# Substitutions in a minibinder against a dioxygenase beta subunit

## The starting design

The starting design is an 85-residue minibinder that lays its first and third helices against the aromatic-ring-hydroxylating dioxygenase subunit beta from Gammaproteobacteria.

Target sequence: MTVITDPGLLARVDALQQAYAHALDRRDMQGWLACFASTGRYELTSAENVRMGLPVGMMLDDCHERLRDRVKYVNEVWNHAVEHYLARHLLSRDLCAWADDGSLAASTNFSVFYTNAEGKSALLAVGHYEDIIVDEGGALRFASKRAVMDTAVPPRYIIYPL

Starting binder sequence: GSYKSFKSLQSGAFKAFSEVIEKLKKTADPKISEEAKKFFDEMYEKFSNTDQSKLSKEELKKYAEDYNKDYYKMIDLLEKMVKSR

Modelled complex:
């Protein structure tokens, strides 16, 4: 792994992460999907599961078809039936490095707050992303995003990807 | 730890599925609603009584794979309910 220090490349990584967070904070699930490569996958799990090597998680969208299912799930099921919350992502890049296969490995800290229908804001999750980013057609996209929550027990069930 | 974490997340999902089914069946096609409810009840019975702490790593992987397959099938049925309204 070779650490990336090039400001231009780091700015492109930051732009991708901001597009991701911007989409989710606005419930733009098509914008969320657009951040992923054609081979993209998404996982939501906990630090304990990762540390113990356990193959379990809250969301396991292991191919692009499953990512499209996630979009459909949020837009067509939850939006009709369950009390929404507004998410707010605060992201901080930790480390970016070239992997041996030429892909970009990125670690990004997140704090996601939520505001319920009664106007009360609270912390939903704190953790980090473990991301693999590829250049697809001149644009950086997630080949893999793993959202790792520090807590094993979030304060409510999570409707939207983190 | 991690077994408790997955079980807690499962319990939240089951509660959410049940609430969604009950809300949607007020206006959804009765046949589709009954199909979704039956599938949910079967899914709940299949997964909710397993002591995950007693599973080997390989067994837990298989359990999780089976659960995720049913999770996405449940979503498909809920979408059918929404579209039948």
């Amino acid at each position: 792994m070779t650490v990336i220090t090039d400001p231009g490349l780091l700015a492109r990584v930051d732009a991708l992460q901001q597009a991701y967070a911007h989409a989710l904070d606005r419930r733009d699930m098509q914008g969320w999907l657009a951040c992923f490569a054609s081979t993209g996958r998404y996982e939501l799990t906990s630090a304990e599961n990762v540390r113990m090597g356990l193959p379990v998680g809250m969301m396991l969208d292991d191919c692009h078809e499953r990512l499209r299912d996630r979009v459909k799930y949020v837009n067509e099921v939850w939006n009709h039936a369950v009390e929404h919350y507004l998410a707010r992502h605060l992201l901080s890049r930790d480390l970016c490095a070239w992997a041996d296969d030429g892909s970009l490995a990125a670690s990004t800290n997140f704090s996601v707050f939520y505001t319920n229908a009664e106007g009360k804001s609270a912390l939903l999750a704190v953790g980090h992303y473990e991301d693999i980013i590829v250049d697809e057609g001149g644009a950086l996209r997630f080949a893999s995003k793993r959202a790792v929550m520090d807590t094993a027990v979030p304060p409510r069930y999570i409707i939207y990807p983190l | 730890g991690s077994y408790k974490s997955f079980k807690s997340l499962q319990s939240g999902a089951f509660k959410a599925f049940s609430e969604v089914i009950e809300k949607l069946k007020k206006t959804a096609d009765p046949k589709i609603s009954e199909e979704a409810k039956k599938f949910f009840d079967e899914m709940y019975e299949k997964f909710s009584n397993t002591d995950q702490s007693k599973l080997s790593k390989e067994e837990l992987k298989k359990y999780a794979e089976d659960y995720n397959k049913d999770y996405y099938k449940m979503i498909d049925l809920l979408e059918k309910m929404v579209k039948s309204r």

On helix 1, Phe6 and Leu9 rest on target Val56 and Met58, while Ala16, Phe17 and Val20 gather around target Trp78. On helix 3, Tyr71 and Tyr72 hydrogen-bond to target Arg70, Ile75 lies against target Tyr73, and Asp76 and Glu79 form salt bridges with target Lys72.

Nothing here is measured; every structure and outcome is a prediction. Each candidate makes substitutions in the running best binder, initially the starting design, and is compared with it.

## Candidate 1: Ser2Thr and Lys57Glu

Ser2Thr with Lys57Glu leaves predicted binding about the same. Threonine keeps serine's contact with target Glu48 and trades target Asn49 for Met52. On helix 3, Glu57 loses lysine's hydrogen bond to the target Gly53 backbone, which appears dispensable.

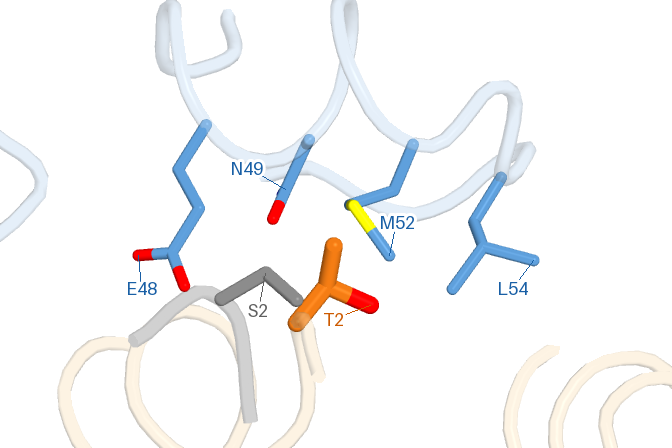
Ser2Thr beside target Glu48, Asn49 and Met52, with the old side chain gray, the new one orange and target residues blue. In every panel, a dashed line is a polar contact in that particular model; the text goes by what most predictions agree on, which may be fewer bonds.

## Candidate 2: Tyr3Phe

Tyr3Phe comes out level in the prediction. Tyrosine only grazes target Leu54 and phenylalanine finds no lasting partner, so the hydroxyl seems to contribute little.

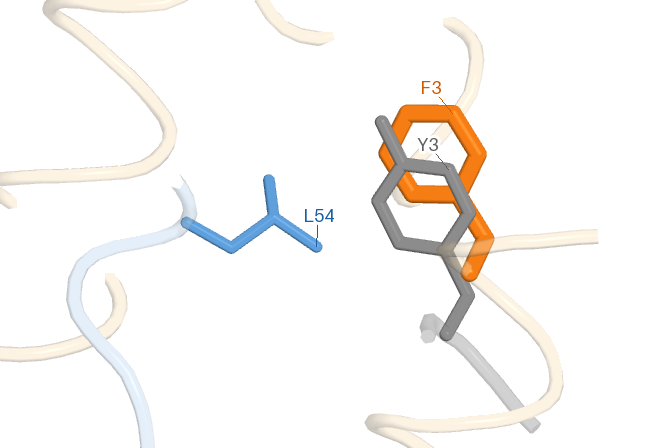
Tyr3Phe with target Leu54.

## Candidate 3: Ser2Asn and Glu79Gln

With Ser2Asn and Glu79Gln, computed binding is essentially unchanged. Asn2 sits more loosely against target Glu48 than serine does. Gln79 gives up the salt bridge to target Lys72 but hydrogen-bonds to target Glu76, formerly a neighbouring like charge. These effects may cancel.

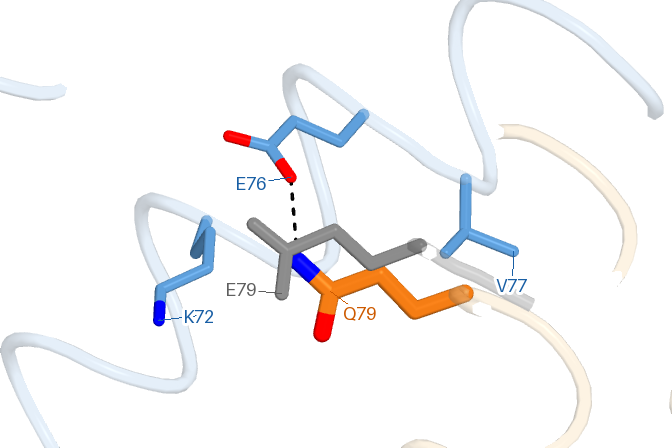
Glu79Gln with target Lys72, Glu76 and Val77.

## Candidate 4: Gly12Tyr and Val20Ile

Gly12Tyr and Val20Ile, both on helix 1, make little difference to predicted binding. Tyr12 reaches target Arg156 and Tyr157, but binder Ala16 loses its contact with the latter. Ile20 keeps target Ala81 and exchanges Trp78 for Val77. The extra bulk seems mostly to redistribute packing.

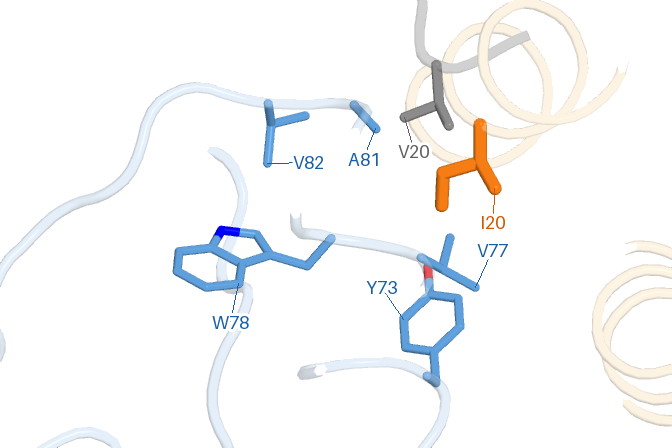
Val20Ile with target Val77, Trp78 and Ala81.

## Candidate 5: Glu79Leu

Glu79Leu is a better predicted binder and becomes the running best. Leucine forfeits the salt bridge but still lies against target Lys72, adds contact with target Val77 and removes the like charge near target Glu76. Since glutamine also removes that charge in candidate 3 without a gain, nonpolar packing is the likelier explanation.

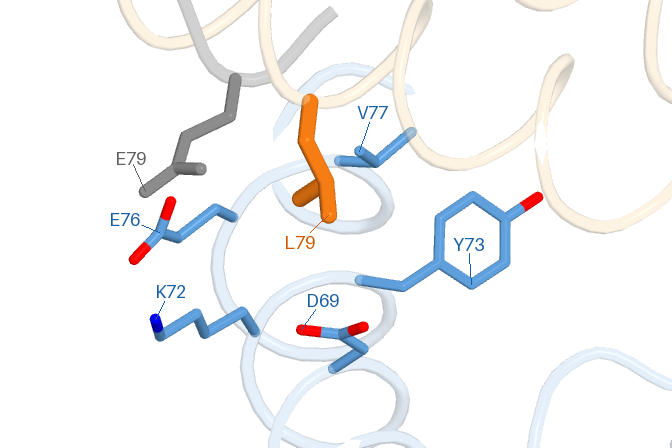
Glu79Leu with target Lys72, Glu76 and Val77.

## Candidate 6: Ala64Ser

Computed binding holds steady with Ala64Ser. On helix 3, alanine skims target Pro55 and Val56; serine settles against Val56, apparently too small a change to matter.

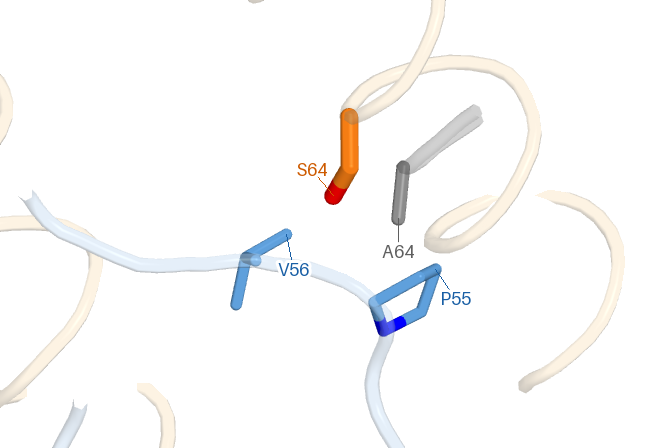
Ala64Ser with target Pro55 and Val56.

## Candidate 7: Tyr3His

Tyr3His is expected to bind about as well as the running best. Histidine meets target Glu48 where tyrosine has no stable contact, while binder Lys23 loses target His80 and Val82, possibly offsetting the addition.

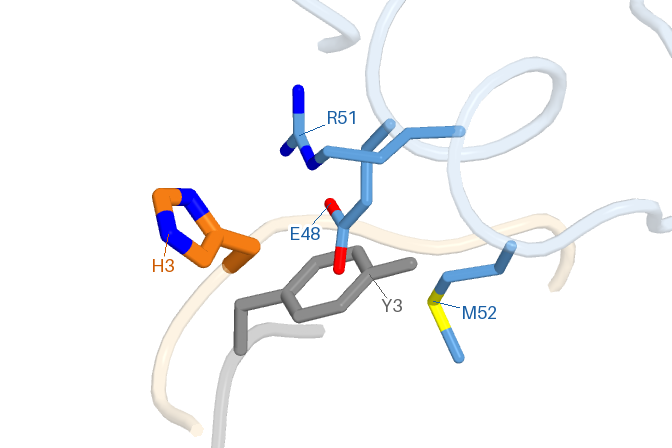
Tyr3His with target Glu48, Arg51 and Met52.

## Candidate 8: Lys57Leu

Lys57Leu leaves predicted binding where it is. Lysine brushes target Met52, and leucine only brushes Met52 and Leu54, suggesting a position too peripheral to reward a hydrophobic side chain.

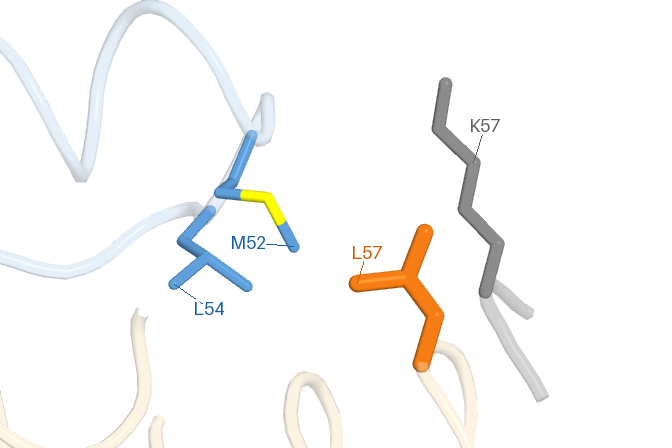
Lys57Leu with target Met52 and Leu54.

## Candidate 9: Lys23Arg and Ile75Arg

Lys23Arg with Ile75Arg comes out behind in the prediction and is dropped. Beforehand, Lys23 rests on target His80 and Val82, and Ile75 on target Tyr73. The candidate cannot be placed reliably, so its contacts are unknown. Repulsion between Arg75 and target Arg70 is plausible, but either substitution could be responsible.

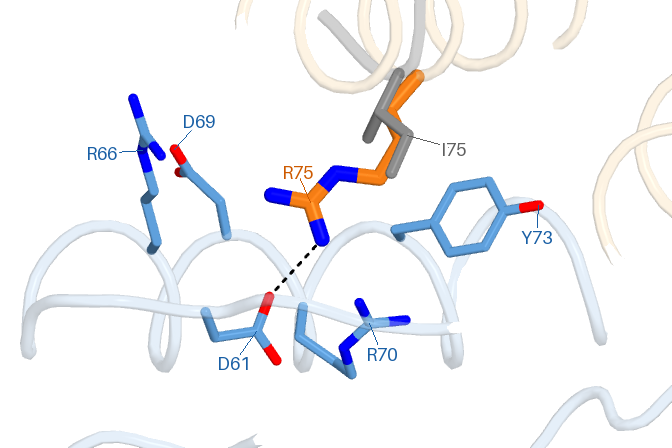
Ile75Arg with target Arg66, Arg70 and Tyr73.

## Candidate 10: Leu60Val

Leu60Val has no clear effect on computed binding. The shorter side chain on helix 3 no longer reaches target Leu54, so that contact seems to carry little weight.

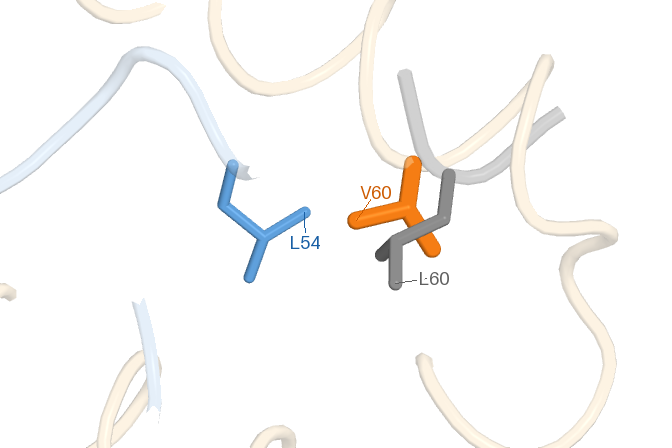
Leu60Val with target Leu54.

## Candidate 11: Phe6Arg

Predicted binding is stronger with Phe6Arg, which is carried forward. Phenylalanine's contact with target Val56 gives way to a salt bridge with target Glu48 and packing against Leu54, suiting arginine's charged tip and long stem. The binder also shifts, bringing its Gln10 and Tyr63 onto target Val56, so the gain may extend beyond the salt bridge.

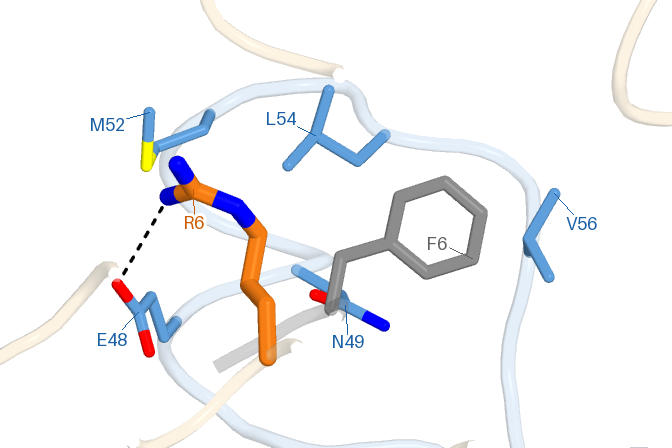
Phe6Arg with target Glu48, Leu54 and Val56.

## Candidate 12: Lys15Arg and Phe17Leu

Lys15Arg and Phe17Leu together roughly tie with the running best in the prediction. Unlike lysine, Arg15 lies against target Tyr157 and hydrogen-bonds to it, while Leu17 loses phenylalanine's contact with target Tyr73. A gain and a loss on helix 1 may balance.

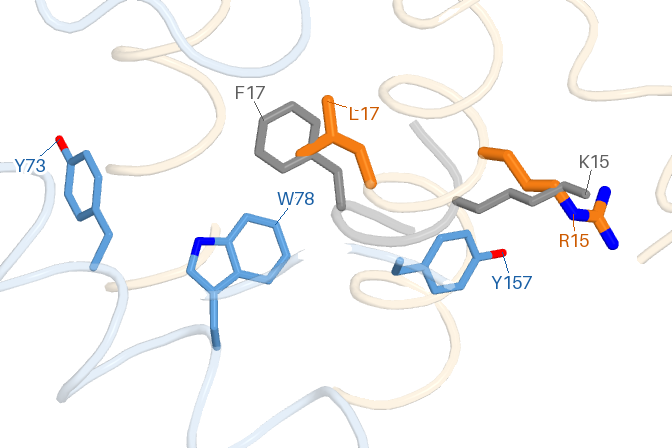
Lys15Arg and Phe17Leu with target Tyr73, Trp78 and Tyr157.

## Candidate 13: Ala13Ile and Ile75Asp

Computed binding goes up with Ala13Ile and Ile75Asp, and both are kept. Ile13 extends from helix 1 to target Met58, which alanine does not reach. Asp75 stays against target Tyr73 and adds a hydrogen bond to target Trp78, whose ring NH can donate to a carboxylate. Binder Phe17 and Leu78 also close on that tryptophan, though binder Tyr71 loses its bond to target Arg70. Neither substitution can be credited alone.

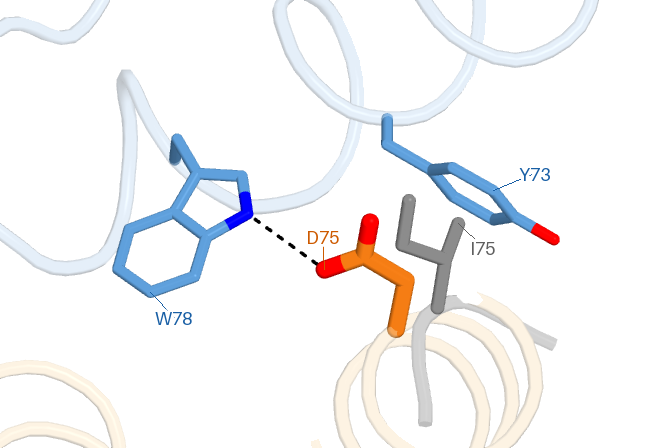
Ile75Asp with target Tyr73 and Trp78.

## Candidate 14: Ile13Ala and Asn68Gln

Ile13Ala with Asn68Gln is a far poorer predicted binder and is discarded. Gln68 sits more firmly on target Leu60 than asparagine does, but Ala13 loses target Met58, and binder Asp75 loses its bond to target Trp78. This suggests that bulk at position 13 matters, although Gln68 may do harm of its own.

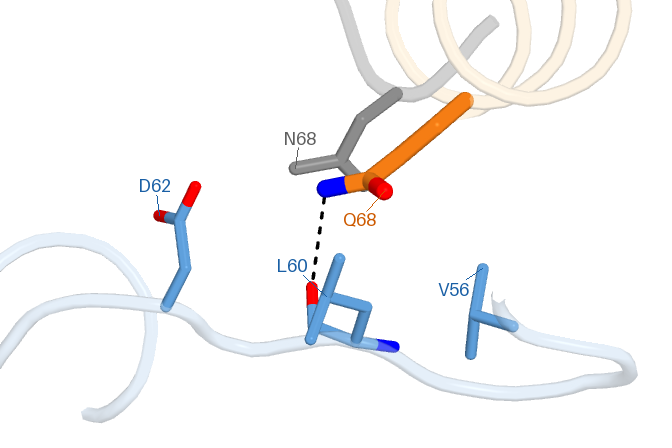
Asn68Gln with target Val56, Leu60 and Asp62.

## Candidate 15: Lys7Arg

Predicted binding scarcely moves with Lys7Arg. Arginine keeps the charge but loses lysine's contact with target Val153, apparently a minor one.

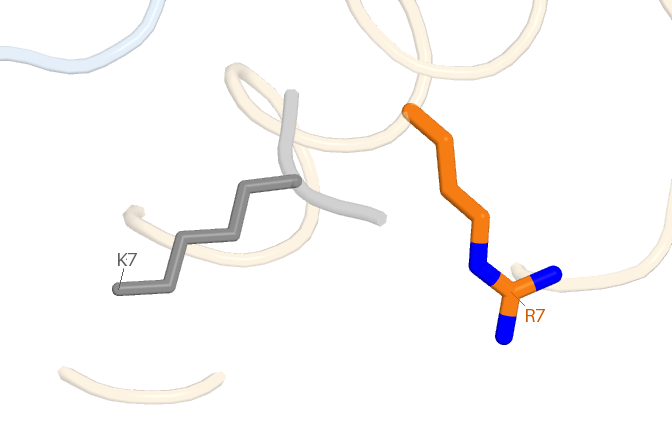
Lys7Arg, with the old binder overlaid on the new pose and no target residue near enough to draw.

## Candidate 16: Leu9Phe

Leu9Phe comes out ahead in the prediction and joins the running best. Leucine touches target Thr45, Ser46, Gly57 and Ala152, all small or polar. Phenylalanine instead nestles among target Leu44, Met58, Met59 and Ile158, a hydrophobic group that probably buries the ring well. The binder moves too, and its Ser5 gains hydrogen bonds to target Ser46 and Glu48.

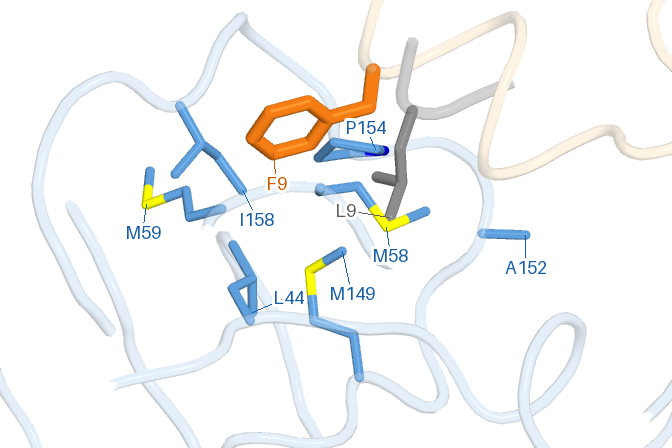
Leu9Phe with target Leu44, Met58, Met59 and Ile158.

## Candidate 17: Glu19Gln and Asp75Glu

With Glu19Gln and Asp75Glu, the design is expected to be a stronger binder, and both are retained. Gln19 preserves the hydrogen bond to target Tyr157. Glu75 keeps aspartate's contacts with target Tyr73 and Trp78 and, being longer, also forms a salt bridge with target Arg70. That reach is a plausible cause, though the substitutions are not tested separately.

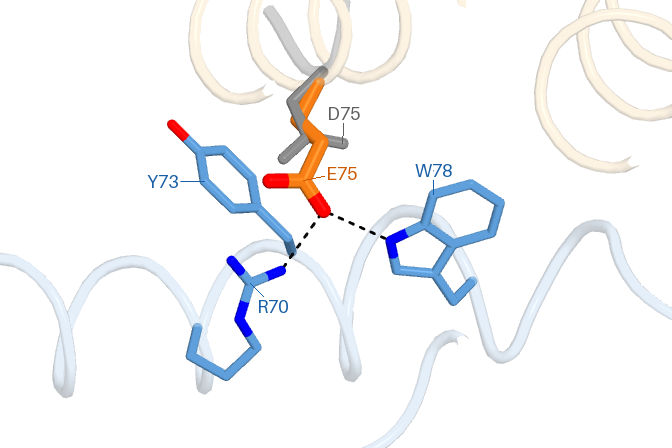
Asp75Glu with target Arg70, Tyr73 and Trp78.

## Candidate 18: Gln19Tyr and Val82Trp

Computed binding goes down sharply with Gln19Tyr and Val82Trp, so neither is kept. Tyr19 trades the hydrogen bond to target Tyr157 for contact with target Val82. Binder Trp82 presses on target Glu76, which valine only grazes. The binder shifts and its Ser5 loses bonds to target Ser46 and Glu48, suggesting that one or both large rings unseat helix 1.

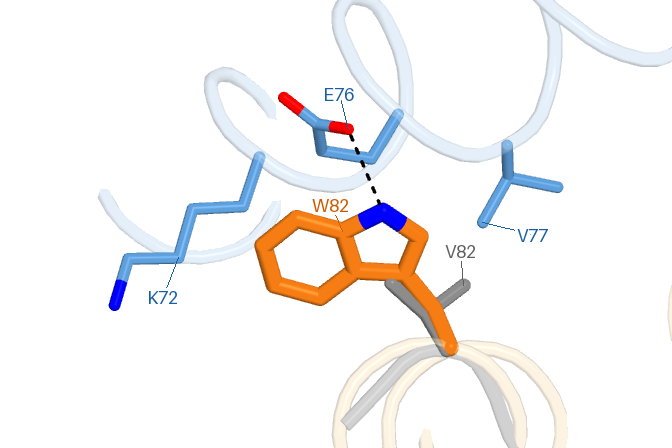
Val82Trp with target Lys72, Glu76 and Val77, the old binder overlaid on the new pose.

## The final design

Candidate 17 is the overall best, with far stronger predicted binding than the start and a confidently modelled interface. It carries Phe6Arg, Leu9Phe, Ala13Ile, Glu19Gln, Ile75Glu and Glu79Leu.

Final binder sequence: GSYKSRKSFQSGIFKAFSQVIEKLKKTADPKISEEAKKFFDEMYEKFSNTDQSKLSKEELKKYAEDYNKDYYKMEDLLLKMVKSR

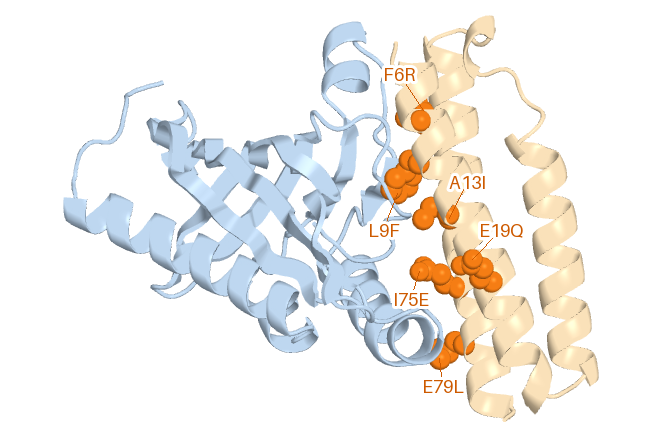
The whole final complex, with the target pale blue, the binder pale orange and side chains that differ from the start as orange spheres.

## What this target wants from a binder

On helix 1, the predictions favor phenylalanine at position 9 against target Leu44, Met58 and Met59, and probably a sizeable hydrophobic residue at 13. They also favor arginine at 6, although its partners vary with the pose: it finishes hydrogen-bonded to the backbone of target Val56 and Gly57. Binder Ala16, Phe17 and Val20 provide nonpolar cover for target Trp78, and Gln19 bonds to target Tyr157.

On helix 3, the predictions favor leucine at 79 against target Lys72 and Val77. Paired substitutions point to an acid at 75, preferably glutamate, which spans target Arg70 and Trp78.

The combinations to avoid are arginines at 23 and 75, alanine at 13 with glutamine at 68, and large aromatics at 19 and 82. The substitutions tried at binder positions 2, 3, 7, 57, 60 and 64 leave predicted binding largely unchanged.